The starting design is an 80-residue helical minibinder with no reliably predicted placement on its target, a glutathione peroxidase from a flowering plant (Mesangiospermae). All structures and effects on binding described here come from computation rather than experiment.

Target sequence: MHFTNWISLVFIALAVFFYYYSSPPFFGNNMAEETPKSVYDFTVKDIRGNDVNLGDYRGKVLLIVNVASKCGLTSSNYKELNVLYEKYKNQGFEILAFPCNQFAGQEPGTNKEIQEVACTTFKAEFPIFDKVEVNGKNAAPLYQFLKSQKGGYVIDAIKWNFTKFVVNREGKVVERYSPTTSPLKIEKDIQSLLASA

Starting binder sequence: DEEYEKLEKMVKELQKFTNKVPQMSIEKLIEKMKKVINDLEKAMEKGDPEEVIKDILMLAIILLFLADKLEEKKKEEEEQ

Backbone model:
């Protein structure tokens, strides 16, 4: 196989890979004239389909996480998220969980089924929102914003279930954590943001 | 049609592989990378383009999460 042919196969494989992870910006991006400046500019659907403006969380430190009930990371992440939530919820900390089925179809259920599993099996007391897409043409506007504020290492696309974004008390995205970062490793950043004036 | 089935099978294998990768240690990821490189060399010798593409995609997945784990390790060492 010639060098040129081998390089071509690498480019084809990378193109397939980026298609799988990519969000096409050209034709799906008819943005309004004003650019959002904080998470408070967004309205999302709660698990029942009702509109919730994220400005309702103003003044709180937020941990925004895409979740799935059938992932190998599910049990450990929910357990550690519960520890953080219980410890800091009364100090102005909130966890916003967004179910997402884009990674191996690991969140296939209805909102009712998702909430039931999260609440009964995993004992979550933090809010679970309506299922969203986080990558691609139909990515939720909130996730398009989050990725624009904090890109990933190497690529900006969400790589897998349990990617975490940390938001300060002013609604600014201050950090992004890969699925490989367990929730308890984020605790120092949460403490620092909660302590800041 | 027949190409759709081959692509769908490859995507499912890659998704199954990717489900395991974030849980692997740095050492395990390096071990897996070496194995996939060997598989890639064999696929290239056989002239099996589907296997070559799959092995390249597996390497890309390994590298993405290995980079994340190395960055995490660097941050942990800086806290010491």
């Amino acid at each position: 196989m010639h060098f040129t042919n081998w390089i071509s196969l690498v480019f084809i494989a990378l193109a397939v890979f980026f298609y799988y992870y990519s969000s096409p910006p050209f034709f799906g991006n008819n943005m309004a004239e004003e650019t959002p400046k904080s998470v408070y500019d967004f309205t999302v659907k709660d698990i029942r389909g009702n509109d919730v403006n994220l400005g309702d969380y103003r003044g709180k430190v937020l941990l925004i996480v895409n979740v799935a009930s059938k992932c190998g990371l599910t049990s450990s992440n929910y357990k550690e998220l519960n520890v953080l939530y219980e410890k800091y919820k009364n100090q102005g900390f909130e966890i916003l969980a967004f179910p997402c089925n884009q990674f191996a179809g690991q969140e296939p259920g209805t909102n009712k089924e998702i909430q039931e599993v999260a609440c009964t099996t995993f004992k979550a007391e933090f809010p679970i929102f309506d299922k969203v897409e986080v990558n691609g043409k139909n990515a939720a506007p909130l996730y398009q914003f989050l990725k624009s504020q904090k890109g990933g290492y190497v690529i900006d696309a969400i790589k897998w279930n349990f990617t975490k974004f940390v938001v300060n008390r002013e609604g600014k995205v201050v950090e992004r954590y890969s699925p490989t970062t367990s929730p308890l490793k984020i605790e120092k950043d949460i403490q620092s943001l909660l302590a800041s004036a | 049609d027949e190409e759709y089935e081959k692509l769908e099978k490859m995507v499912k294998e890659l998704q199954k592989f990717t489900n395991k990768v974030p849980q692997m240690s740095i050492e395990k990821l390096i071990e897996k990378m070496k194995k996939v490189i060997n598989d890639l060399e064999k696929a290239m010798e056989k002239g099996d383009p589907e296997e070559v593409i799959k092995d390249i995609l597996m390497l890309a997945i390994i590298l993405l999460f290995l980079a994340d784990k190395l960055e995490e390790k660097k941050k942990e060492e800086e806290e010491q």

Each trial alters the parent sequence, the best binder so far, and is judged against it.

The first trial, glutamate 72 to serine, yields a binder predicted to be impaired. Neither version of this third-helix position comes with a dependable pose, so contacts cannot explain the loss. Glu72 stays.

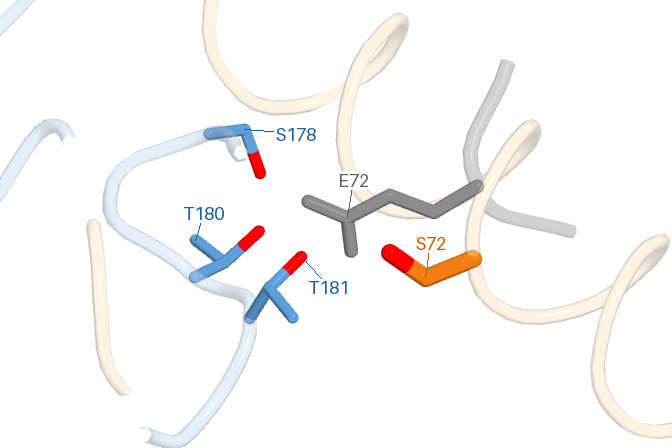
Glutamate 72 to serine, with the old side chain gray, the new one orange and target Ser178, Thr180 and Thr181 blue. Dashes in these pictures mark polar contacts in a single prediction; some don't hold up in repeat predictions, and the text doesn't count them.

Changing isoleucine 61 to leucine, also in the third helix, weakens the predicted interaction. The substitution only moves a branch in the side chain, and with the placement still uncertain, its cost is unexplained. Ile61 is retained.

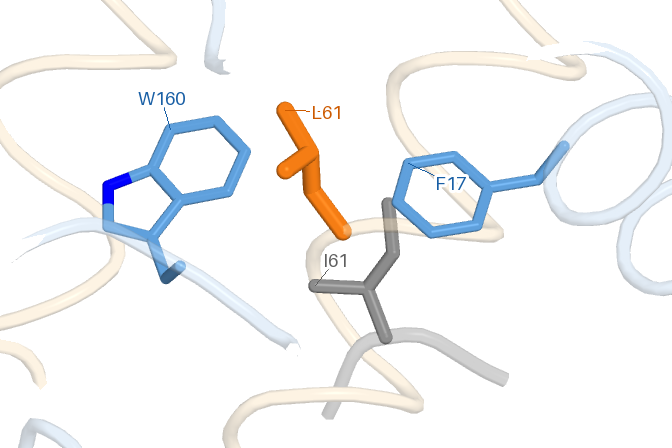
Isoleucine 61 to leucine, with target Phe17 and Trp160.

In the modelled complex, the asparagine 19 to aspartate variant binds far more favorably than the parent sequence. The binder now has a defined pose, in which Asp19 on its first helix hydrogen bonds to the Gly72 backbone and to Gln106, both in target loops. A carboxylate is a stronger hydrogen bond acceptor than the amide it replaces, which may anchor the helix here. Asp19 is carried forward.

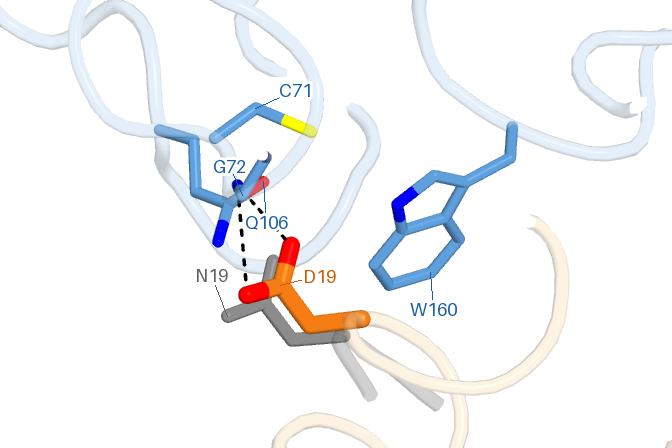
Asparagine 19 to aspartate, with target Cys71, Gly72, Gln106 and Trp160.

Threonine 18 to tryptophan is computed to be strongly detrimental. Thr18, in the first helix, rests against target Trp160. The indole keeps that contact, reaches target Phe17 and Tyr21, and hydrogen bonds to the Lys159 backbone. However, binder Val52 and Ile56 lose contact with target Leu9 and Ala13, respectively, suggesting that the bulky ring pries the partners apart elsewhere. Thr18 stays.

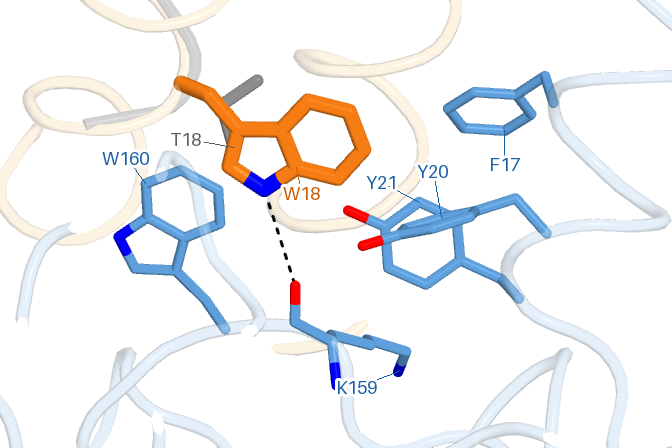
Threonine 18 to tryptophan, with target Phe17, Tyr21, Lys159 and Trp160.

On changing lysine 75 to glycine, predicted binding drops. Lys75, in the third helix, forms a salt bridge with target Glu175, whereas glycine makes no lasting contact. Losing the charge pair is the likely cause, and glycine may also loosen the helix. Lys75 is kept.

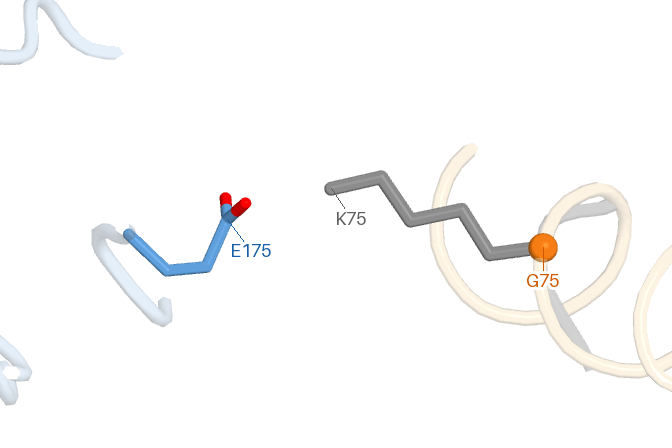
Lysine 75 to glycine, with target Glu175.

Proline 22 to lysine gives a severely impaired binder in the prediction. Pro22, in the first helix, lies against target Leu73 and Pro179, and with lysine the binder can no longer be placed reliably. A long, charged side chain probably suits this nonpolar patch poorly. The substitution is discarded.

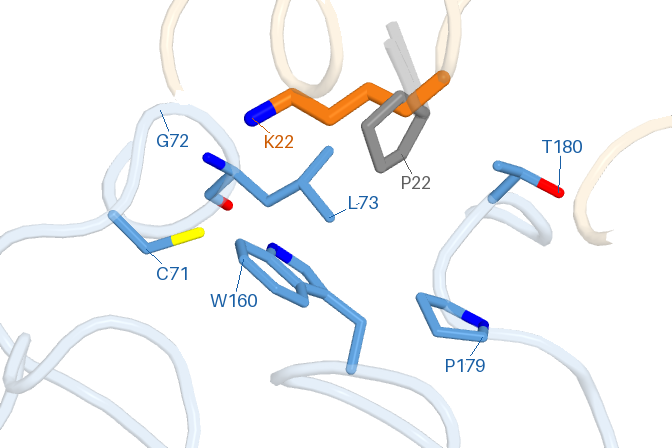
Proline 22 to lysine, with target Leu73, Trp160, Pro179 and Thr180.

Together, aspartate 19 to threonine and proline 49 to tyrosine greatly weaken the modelled interaction. In the parent sequence, Asp19 bonds to target Gly72 and Gln106, while Pro49 in the third helix touches target Leu9. The variant has no settled pose. Losing the carboxylate is a plausible cause, but this trial cannot separate the substitutions, and neither is kept.

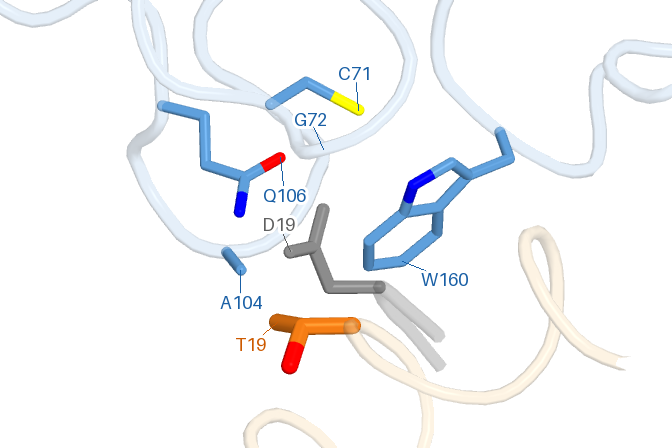
Aspartate 19 to threonine, with target Gly72, Ala104, Gln106 and Trp160.

The glutamine 15 to glutamate variant is predicted to bind more favorably than the parent sequence. Gln15, in the first helix, sits against target Tyr20 and Ala104. Glutamate preserves both contacts, adds hydrogen bonds to Tyr20 and the Ala104 backbone, and also meets target Trp160. A stronger acceptor of nearly the same shape appears to make better use of the nearby donors. Glu15 joins the parent sequence.

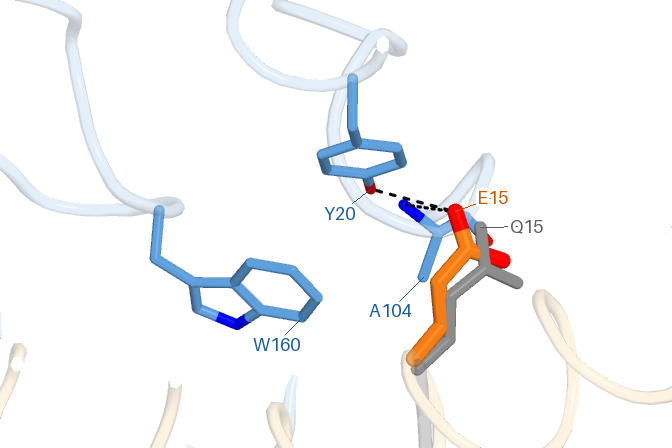
Glutamine 15 to glutamate, with target Tyr20, Ala104 and Trp160.

Proline 22 to valine, paired with alanine 67 to serine, is computed to be beneficial. In the current parent sequence, Pro22 touches target Leu73, Pro179 and Thr180; valine keeps Leu73 and exchanges the others for Trp160. In the third helix, Ser67 lies against target Tyr153 as alanine did. Elsewhere, binder Gln23 gains contact with target Gly72, and binder Leu64 with target Tyr21. Valine may fit the nonpolar patch while lifting proline's backbone constraint, although neither substitution can be credited alone. Both are carried forward.

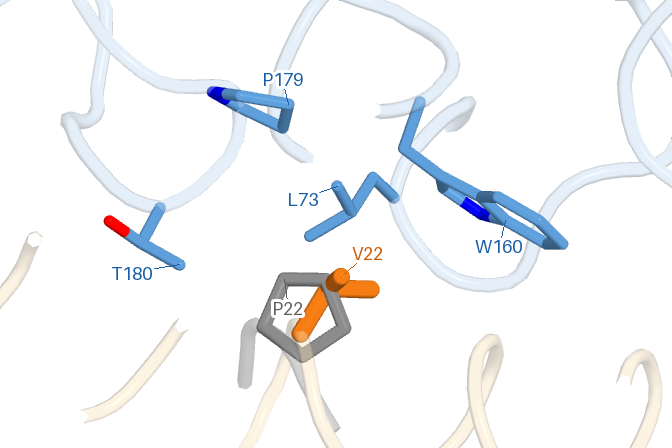
Proline 22 to valine, with target Leu73, Trp160, Pro179 and Thr180.

With phenylalanine 65 to aspartate, modelled binding falls sharply. Phe65 projects from the third helix and nestles among target Lys159, Trp160, Pro179 and Thr180. Aspartate leaves the pose unresolved, presumably because a short, charged group cannot replace the ring's broad packing surface. Phe65 stays.

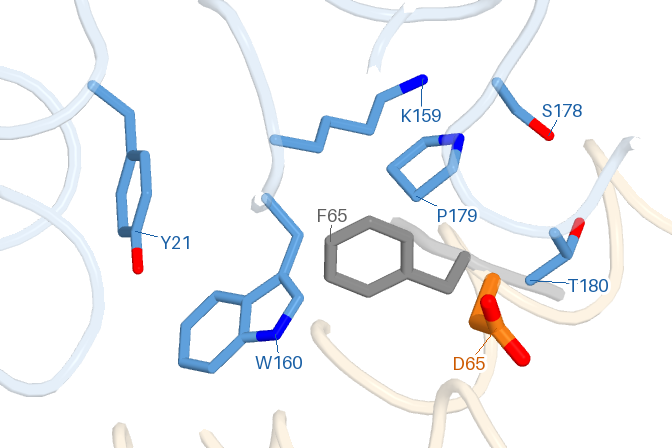
Phenylalanine 65 to aspartate, with target Lys159, Trp160, Pro179 and Thr180.

The predicted verdict on glutamate 71 to methionine is a greatly impaired binder. Either side chain at this third-helix position touches target Tyr153. The differences lie elsewhere: binder Leu64 gains target Phe18, while binder Val11 and Glu15 lose their contacts with target Tyr20, including the Glu15 hydrogen bond. This suggests a shifted pose, though the local contact does not explain why. Glu71 is retained.

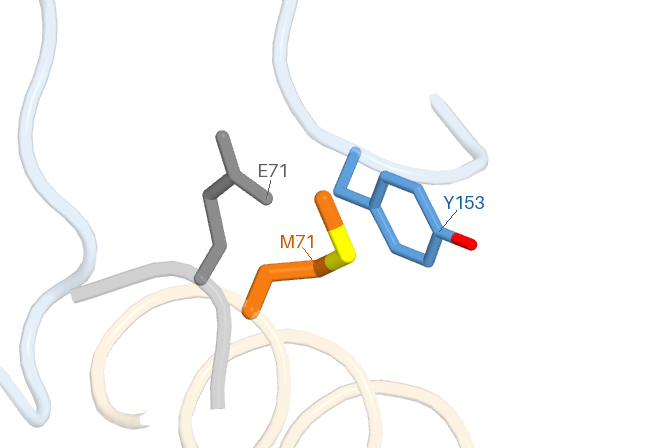
Glutamate 71 to methionine, with target Tyr153.

Changing phenylalanine 65 to valine severely weakens the computed interaction. The ring's packing against target Lys159, Trp160, Pro179 and Thr180 gives way to an uncertain placement. Since valine is nonpolar, hydrophobicity alone seems insufficient, and the site probably needs the size or flat face of the ring. Phe65 is again kept.

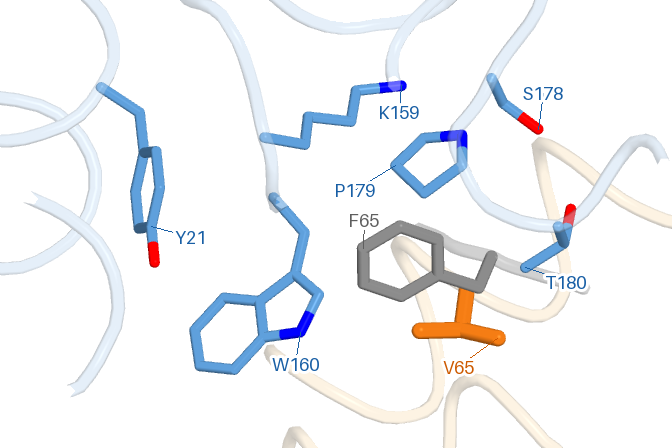
Phenylalanine 65 to valine, with target Lys159, Trp160, Pro179 and Thr180.

In the modelled complex, the aspartate 48 to isoleucine variant binds about as favorably as the parent sequence. The position lies in a binder loop where neither residue consistently touches the target, which fits the neutral result. Asp48 remains.

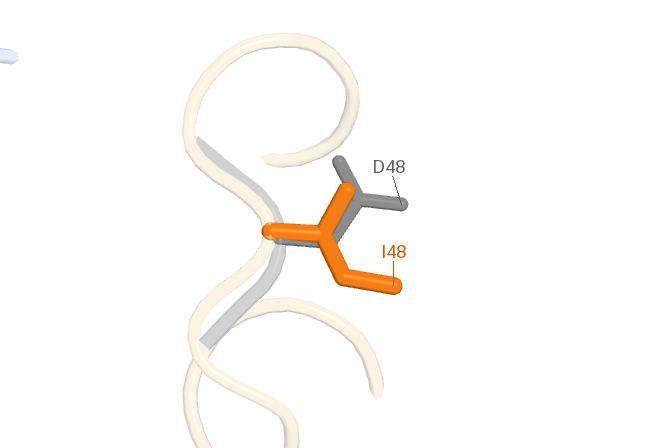
Aspartate 48 to isoleucine, with no target residue near enough to be drawn.

Aspartate 19 to leucine is predicted to be highly detrimental. Leucine's side chain cannot form the hydrogen bonds to target Gly72 and Gln106, and the binder loses its defined pose. Taken with the poor showing of asparagine, this points to a need for the carboxylate itself. Asp19 stays.

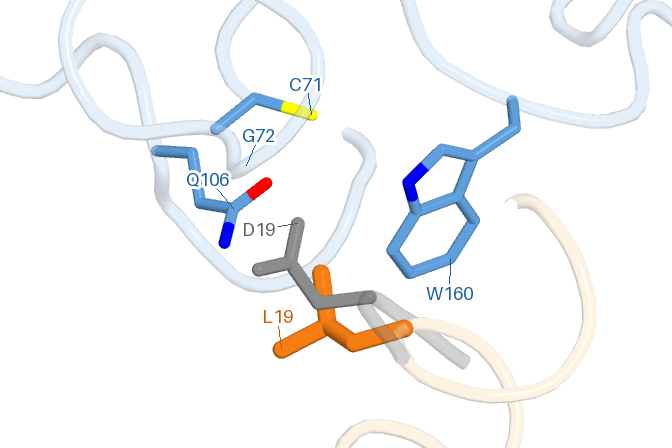
Aspartate 19 to leucine, with target Cys71, Gly72, Gln106 and Trp160.

On changing alanine 60 to lysine, computed binding drops steeply. Ala60, in the third helix, sits against target Phe17, whereas lysine finds no stable partner. Binder Leu7 gains target Ile12, and binder Pro49 and Ile53 gain target Trp6. However, binder Val11 loses target Tyr20, and binder Glu15 loses both its hydrogen bond to target Ala104 and its contact with Trp160. The long, charged side chain probably displaces the binder along the hydrophobic target helix. Ala60 is kept.

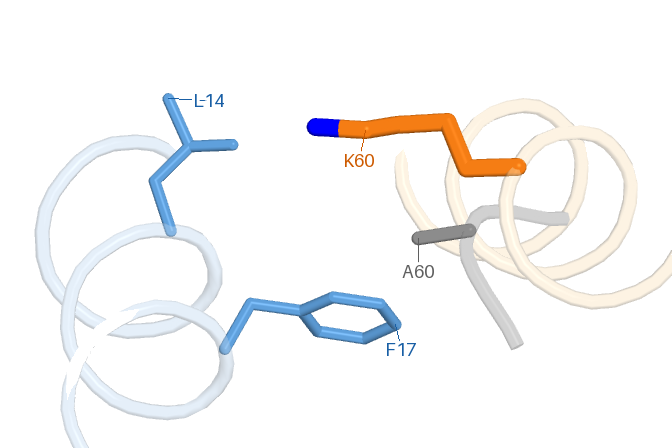
Alanine 60 to lysine, with target Leu14 and Phe17.

The best design overall combines glutamine 15 to glutamate, asparagine 19 to aspartate, proline 22 to valine and alanine 67 to serine. It has a confidently modelled interface and is predicted to bind far better than the starting design.

Final binder sequence: DEEYEKLEKMVKELEKFTDKVVQMSIEKLIEKMKKVINDLEKAMEKGDPEEVIKDILMLAIILLFLSDKLEEKKKEEEEQ

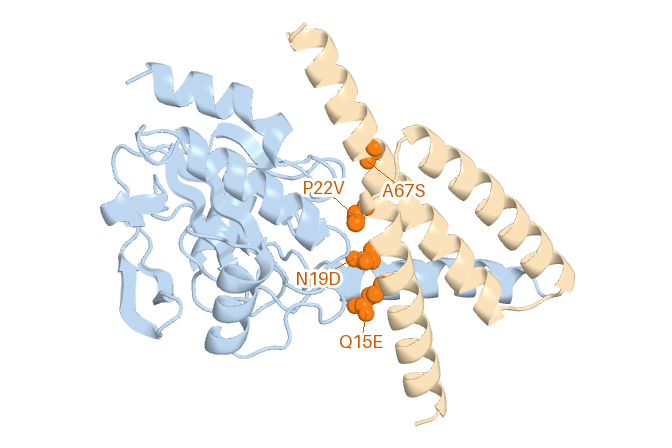
The final complex, with the target pale blue, the binder pale orange and side chains that differ from the start as orange spheres.

For this target, the predictions favor a binder whose first helix offers carboxylates at positions 15 and 19, the former to target Tyr20 and Ala104 and the latter to target Gly72 and Gln106. Beside them, compact residues at 18 and 22 suit target Trp160 and Leu73. On the third helix, nonpolar Val52, Ile53, Ile56, Leu57, Leu64 and a small Ala60 cover the target helix between Trp6 and Tyr21, although only position 60 of these is tested. A large aromatic residue at 65 fills the site beside target Trp160 and Pro179. Farther along, binder Glu71 is preferred to methionine, and complementary charges pair binder Lys75 with target Glu175, binder Asp68 with target Lys159, and binder Glu72 and Glu76 with target Lys185. The predictions disfavor a bulky ring at 18, lysine at 22 or 60, a smaller residue at 65, and removing the charge at 19 or 75.